The target is an AsnC family transcriptional regulator from Rhodobacterales, and the binder is a 70-residue minibinder.

Target sequence: MNKTIAHPAKMDETDRRIIDALQRDGRLSNVELANRVGLSPTPCLRRVRRLEETGAITGYRAELGRAAVGLTLTVFVEITVTRHTRGNADEVEAALANVPGLVACHMVSGNADFLAEMAVADLPAYERVLTNHILTIPAVDNVRSNFALRPVRAAQPLQVAAHHID

Starting binder sequence: RSEAEEIIEVFARVVKKFGTPVEVNAEITEDELEELAQKFGVRIRVRREEGSPFARLIILPPGEEEEEEE

A model of the two together, with the target as the first chain:
């Protein structure tokens, strides 16, 4: 799925504080959130709903410890496309959307055309994904696997600047 | 069994099944590469920066001539 160029949502400092708090603890009640950002509950909820409607907040989900849930192997997969035509790139992009164990995938600038992050149970599981779901894509030319040895820093809350109220 | 051996075994199976070379970045010595390529019946082309314990491996099916870069 690709988004076209979108106009960034305008956020004031209160909106910034709301998203910062929610990024750190998505299970805050509206009352708790309002208290943290200096609002009564009704205007706080209104701001949260607007942030959700505009796409500034896209969703909420539990964050899992991969080792604790048996996904002990993370692989960063570099994929190149046969003959860099738009049709071949689109074919690979569409097929990658359905690969099991795919955490994220980007079309990238550089030597590879796509960079995929995979979270799988172990090396045999990765082998099955490669053989059943990636190397079977006709337009895939080359695949380079990079095993994550250890995480250096977990995903962090995004740093977002506030806009002035116009 | 070593992590290098598991990696080469897996990629050897993949290459033999598809007949297309695949690449992996791995920590492996030249002695291990030579031993494991023979053990699992594949050819391995390696690129390594001087002093690095990591190598870019291109694992190739047996019986084809490799393109060498020297």
């Amino acid at each position: 799925m690709n988004k076209t160029i979108a106009h960034p949502a305008k956020m004031d400092e209160t909106d910034r504080r709301i998203i910062d708090a929610l990024q750190r603890d998505g299970r805050l009640s509206n009352v708790e959130l309002a208290n943290r950002v200096g609002l009564s509950p009704t205007p706080c909820l209104r701001r949260v709903r607007r942030l959700e409607e505009t796409g500034a907040i896209t969703g909420y989900r539990a964050e899992l410890g991969r080792a604790a849930v048996g996904l002990t192997l993370t692989v960063f997969v570099e994929i190149t496309v046969t003959r860099h035509t738009r049709g071949n790139a689109d074919e690979v992009e569409a097929a990658l959307a359905n690969v099991p164990g795919l955490v994220a995938c980007h079309m990238v600038s550089g030597n590879a055309d796509f960079l995929a992050e995979m979270a799988v149970a172990d090396l045999p599981a990765y082998e099955r994904v490669l053989t059943n779901h990636i190397l079977t894509i006709p337009a895939v030319d080359n695949v380079r696997s990079n095993f994550a040895l250890r995480p250096v820093r977990a995903a962090q809350p995004l740093q977002v600047a506030a806009h002035h109220i116009d | 069994r070593s992590e290098a051996e598991e990696i080469i075994e897996v990629f050897a199976r993949v290459v033999k099944k598809f007949g297309t070379p695949v690449e992996v970045n791995a920590e492996i010595t030249e002695d291990e590469l030579e031993e494991l390529a023979q053990k699992f019946g594949v050819r391995i082309r390696v690129r390594r920066e001087e002093g690095s314990p990591f190598a870019r491996l291109i694992i190739l099916p047996p019986g084809e001539e490799e393109e060498e870069e020297e």

The structures described here are predicted, and the verdicts on binding come from scoring the interfaces in those predictions, not from any experiment.

The first variant carried the mutation E23Q. E23 sits in the binder's first strand, where its backbone paired with the backbone of target V143 and S145. Its side chain packed against N142 and R144, with a hydrogen bond to N142 and a salt bridge to R144. Glutamine keeps nearly the same size but gives up the negative charge. The variant ranked worse than the template, which therefore stayed as it was. The model did not settle on a trustworthy placement for Q23, so its new contacts cannot be read. Losing the charge opposite the positive R144 is a likely reason for the drop.

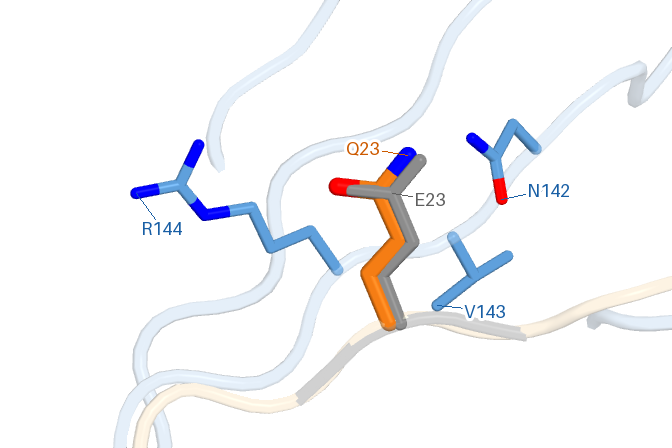
E23Q, with the old side chain in gray, the new one in orange and target residues N142, V143 and R144 in blue. In every panel, a dashed line is a polar contact in that particular model; a bond that most other predictions lack is treated as absent in the text.

Next came R56H, in the binder's third strand. R56 lay against target R144, an arginine facing an arginine, so two positive charges sat close together. Histidine is smaller and usually carries less positive charge. The predicted effect was neutral, and the template was kept. H56 still packed against R144 and formed a hydrogen bond to it. Easing the charge clash might have been expected to help, but any such gain was too small to show in the ranking.

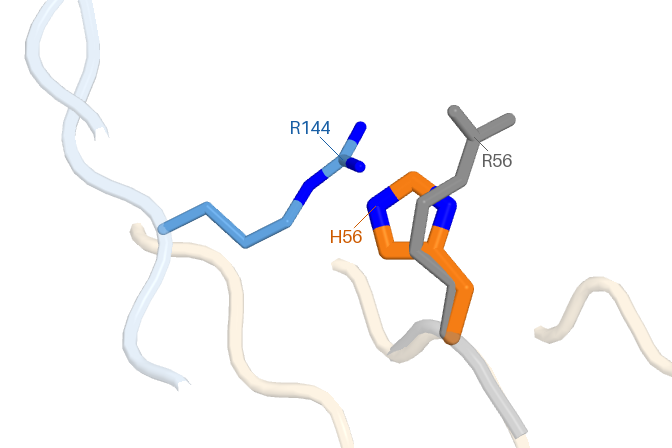
R56H beside target residue R144.

The third variant, F18M, changed a residue on the binder's first helix. F18 packed against T131, L135 and T136 of the target. Methionine is also hydrophobic, but it swaps the rigid aromatic ring for a slimmer, flexible chain. This variant ranked far better, and M18 entered the template. The new side chain kept T131 and L135 but lost T136, so the contact list alone does not explain so large a predicted gain. Perhaps a flexible chain fits this patch more easily than a bulky ring.

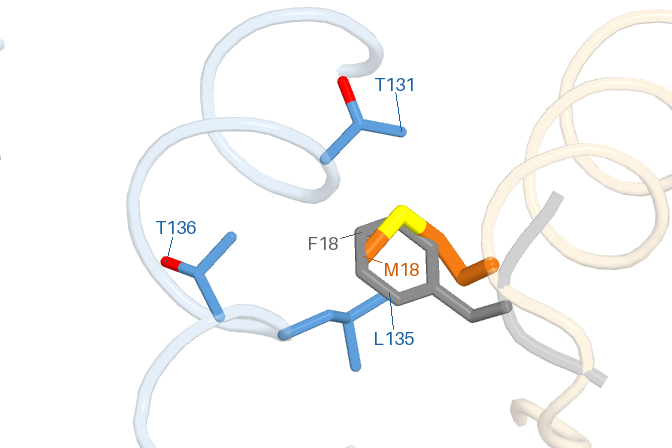
F18M, with target residues T131, L135 and T136.

With M18 in place, position 23 was revisited with E23D. The glutamate still had its salt bridge to R144, its hydrogen bond to N142 and its backbone pairing with V143 and S145. Aspartate carries the same charge on a shorter side chain. The variant ranked level with the template, which did not change. D23 held on to the hydrogen bond to N142, the backbone pairing and the packing against R144, though a salt bridge was no longer seen. Set beside E23Q, this suggests that an acid matters more here than its exact length.

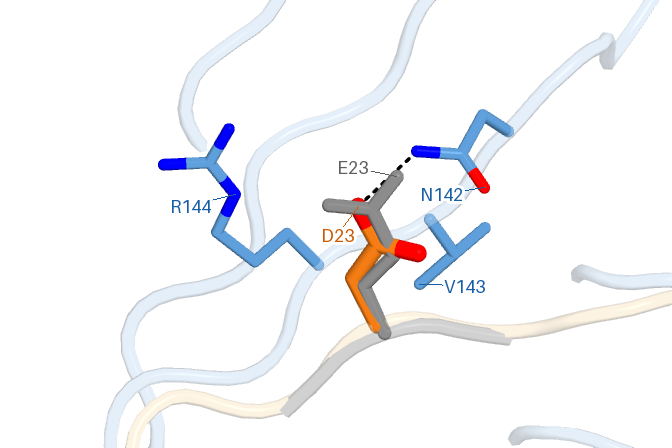
E23D, with target residues N142, V143 and R144.

E6Q tested the first helix near its start, where E6 packed against target L123. The mutation removes a charge while hardly altering size. No real change in rank was predicted, and the template stood. Q6 made only slight contact with L123. Since L123 is hydrophobic and offers no charged partner, it is reasonable that losing the glutamate's charge cost little.

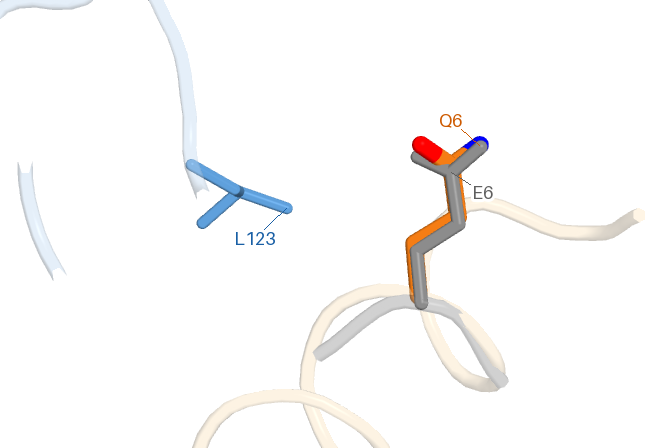
E6Q near target residue L123.

T20R lies in the loop between the binder's first helix and first strand. T20 had no lasting contact with the target. Arginine is much longer and brings a positive charge. The predicted effect was positive, and R20 joined M18 in the template. The R20 side chain formed hydrogen bonds to the target's backbone at V140 and D141. The likely benefit is reach: a long polar side chain can bond with a stretch of target that the short threonine left untouched.

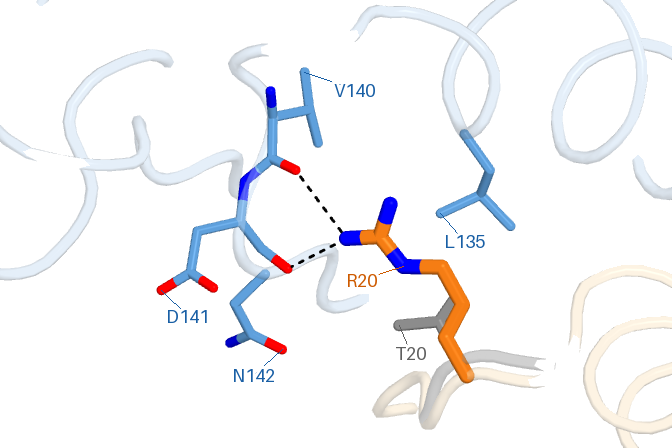
T20R, with target residues L135, V140, D141 and N142.

E3W placed a large aromatic residue near the start of the first helix, where E3 had no steady contact with the target. The variant ranked about the same, so glutamate was retained. W3 did pack against L73, L123 and F147, a hydrophobic group that suits tryptophan. At the same time, however, the neighboring E6 lost its packing on L123. The new contacts may therefore have partly replaced an old one, which would fit the flat result.

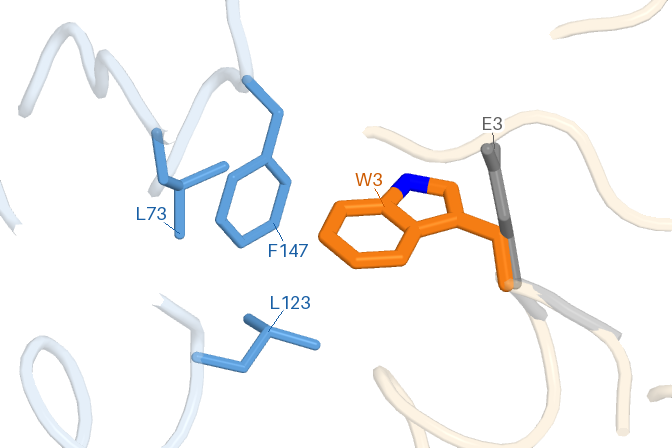
E3W, with target residues L73, L123 and F147.

R56H was then tried a second time, now in the template carrying M18 and R20. R56 still packed against R144 with like charges close together. The outcome matched the earlier one: no clear difference, and no change to the template. H56 again packed against R144 and hydrogen-bonded to it. Position 56 appears tolerant of this swap in both backgrounds.

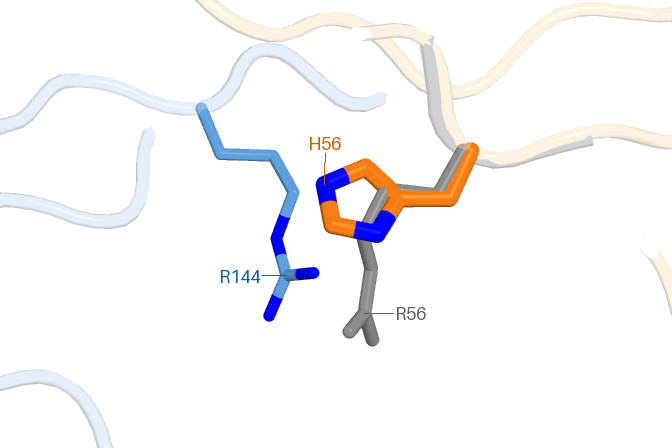
R56H in the updated template, beside target residue R144.

E6Q was also repeated in this background, with E6 packing on L123 as before. Once more the variant and the template ranked alike, and E6 remained. Q6 touched L123 only lightly. The repeat supports the earlier reading that charge at this position is of little consequence to the prediction.

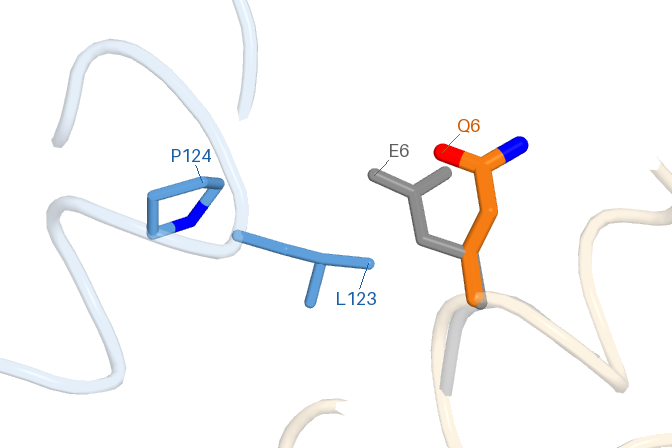
E6Q in the updated template, with target residues L123 and P124.

M18L returned to the helix position facing T131 and L135. Leucine is hydrophobic like methionine, but shorter and branched. The variant ranked worse, and M18 was kept. L18 still packed against both T131 and L135. Elsewhere, V14 lost its packing on E127 while N25 gained packing on R144. These shifts do not clearly account for the drop, but phenylalanine and leucine both ranked below methionine here, so a long, slender, flexible side chain may be what fits.

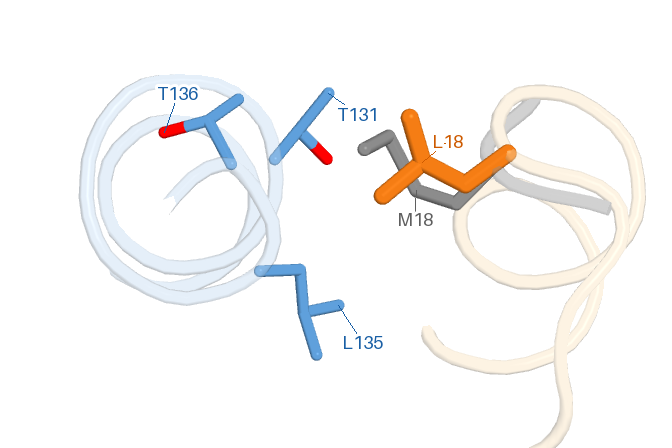
M18L, with target residues T131, L135 and T136.

V10M lengthened a hydrophobic side chain in the middle of the first helix. V10 packed against L123 and E127. The predicted effect was negligible, and valine stayed in the template. M10 kept E127 and picked up Y126, but gave up L123. Around it, I7 gained L123, while E6 lost L123 and V14 lost E127. One hydrophobic side chain had replaced another and the contacts were reshuffled, with no net benefit visible.

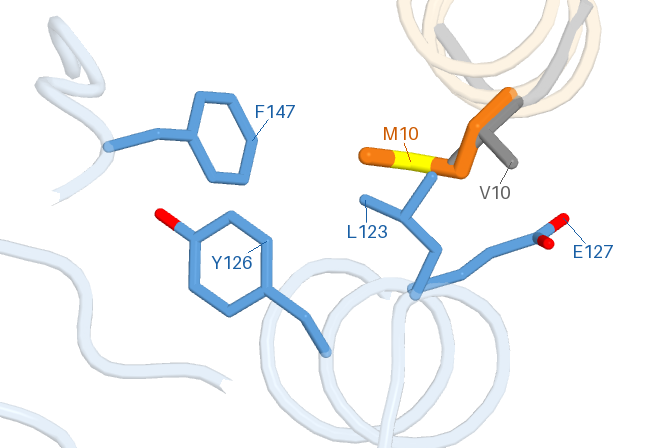
V10M, with target residues L123, Y126, E127 and F147.

R13E reversed a charge on the first helix. R13 packed against target E127 and formed a salt bridge with it. The predicted effect was negative, so the arginine was retained. E13 still packed against E127, but now with two negative charges close together. Binder K17 picked up a salt bridge to E127, evidently not enough to compensate. Repulsion between like charges is the simplest explanation.

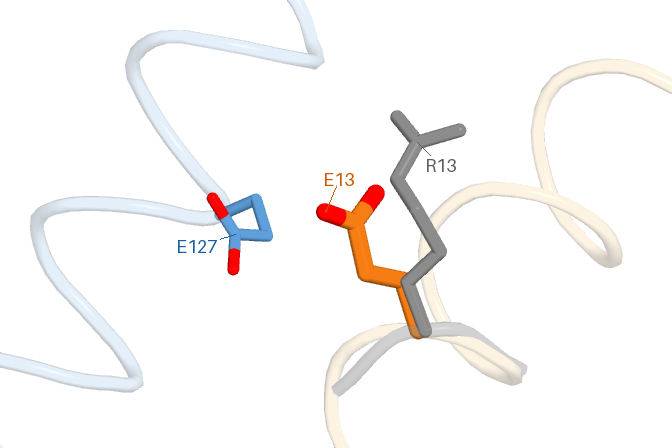
R13E, facing target residue E127.

F11V trimmed a large aromatic side chain on the same helix. F11 packed against L130, S145 and F147. The variant ranked worse, and F11 stayed. V11 made only marginal contact, with Y126, and lost all three original partners. Some neighbors adjusted: I7 reached L123, V10 reached Y126, and V22 exchanged L135 for V143, while E6 let go of L123. Valine is probably too small to fill the space the phenylalanine occupied.

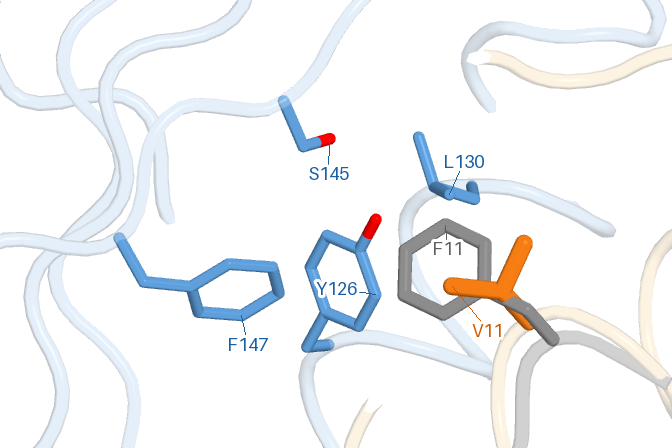
F11V, with target residues Y126, L130, S145 and F147.

F54M concerned the third strand, where F54 packed against target L149. Methionine keeps the hydrophobic character without the ring. The two designs ranked about equally, and the template was unchanged, even though M54 had no lasting contact with the target. A single contact with L149 therefore seems to contribute little to the predicted binding.

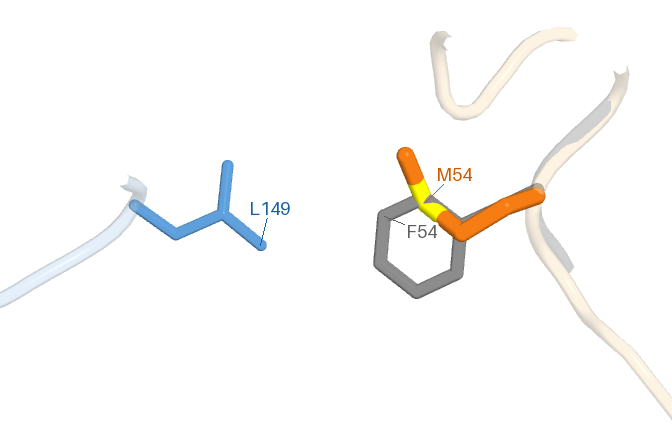
F54M near target residue L149.

V10I made a smaller change at position 10, adding a little bulk to the valine that packed on L123 and E127. It ranked on a par with the template, and V10 was kept. I10 held both contacts and added P124. Like methionine before it, isoleucine brought no visible gain, so extra hydrophobic bulk does not seem to be what this position lacks.

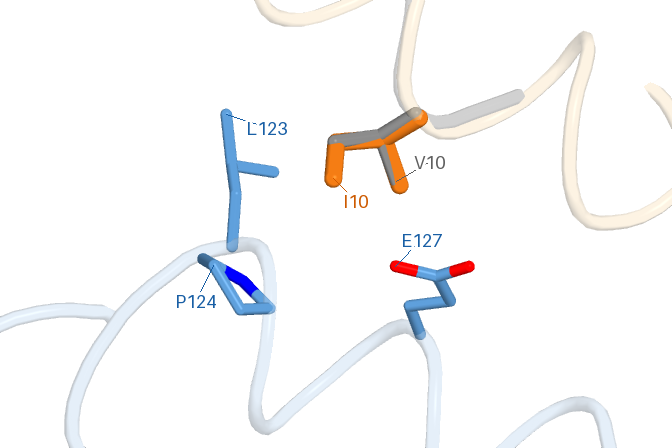
V10I, with target residues L123, P124 and E127.

R13K kept the positive charge opposite E127 but replaced arginine, which had both packing and a salt bridge there, with lysine. The ranking barely moved, and arginine remained. K13 showed no steady contact with the target. Alongside R13E, this suggests that the salt bridge itself is dispensable in the prediction, whereas a negative charge at this position is harmful.

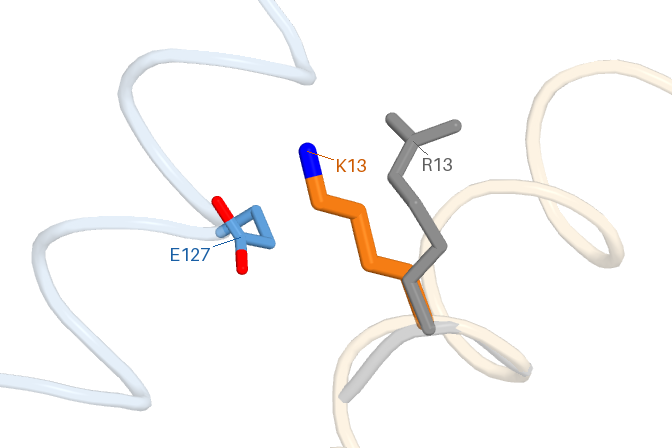
R13K, facing target residue E127.

N25T altered the first strand, where N25 paired through its backbone with S145 and hydrogen-bonded to N146. Threonine is also small and polar. The predicted effect was again close to nil, and asparagine stayed in the template. T25 preserved both the backbone pairing and the hydrogen bond to N146, which fits the unchanged ranking.

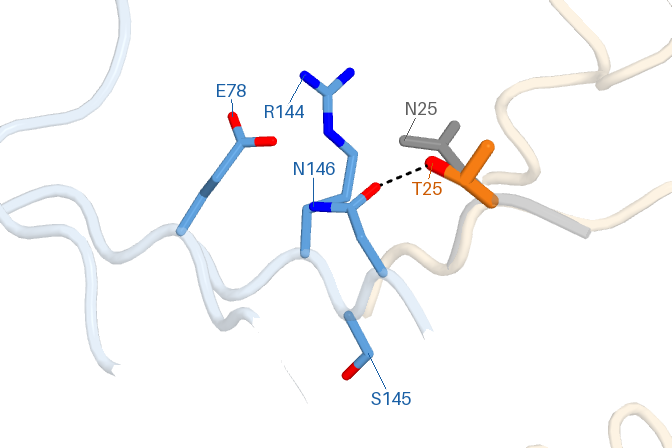
N25T, with target residues E78, R144, S145 and N146.

The overall best design is the starting binder with F18M + T20R, and it ranked far better than the start in the predictions.

Final binder sequence: RSEAEEIIEVFARVVKKMGRPVEVNAEITEDELEELAQKFGVRIRVRREEGSPFARLIILPPGEEEEEEE

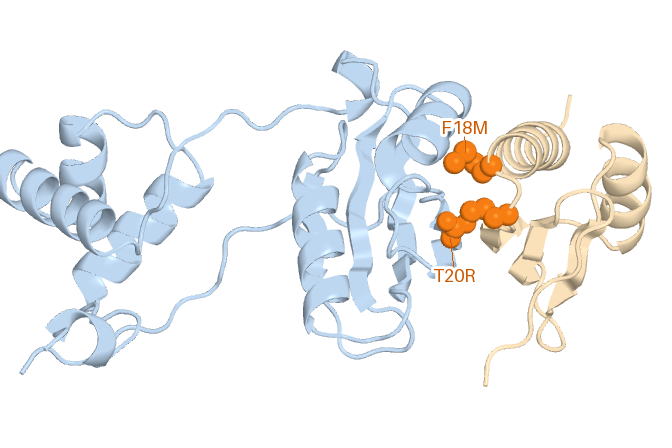
The whole final complex, with the target in pale blue, the binder in pale orange and the side chains that differ from the start as orange spheres.

For this target, the predictions favor a binder whose first helix lies against L123, E127, T131 and L135 and whose first strand pairs with the stretch from N142 to N146. On the helix, position 11 wants a large aromatic side chain; valine was too little. Position 18 favors methionine over both phenylalanine and leucine, though the contacts do not fully say why. Position 13, facing E127, accepts arginine or lysine but should not be acidic. In the loop, an arginine at position 20 can reach the target's backbone at V140 and D141. On the strand, position 23 should keep an acid near R144, and either glutamate or aspartate serves, while neutral glutamine is best avoided. Positions 3, 6, 10, 25, 54 and 56 tolerated the few changes tried, so they look like poor places to expect large gains from similar swaps. All of these preferences are computed, and only experiment can show whether they hold.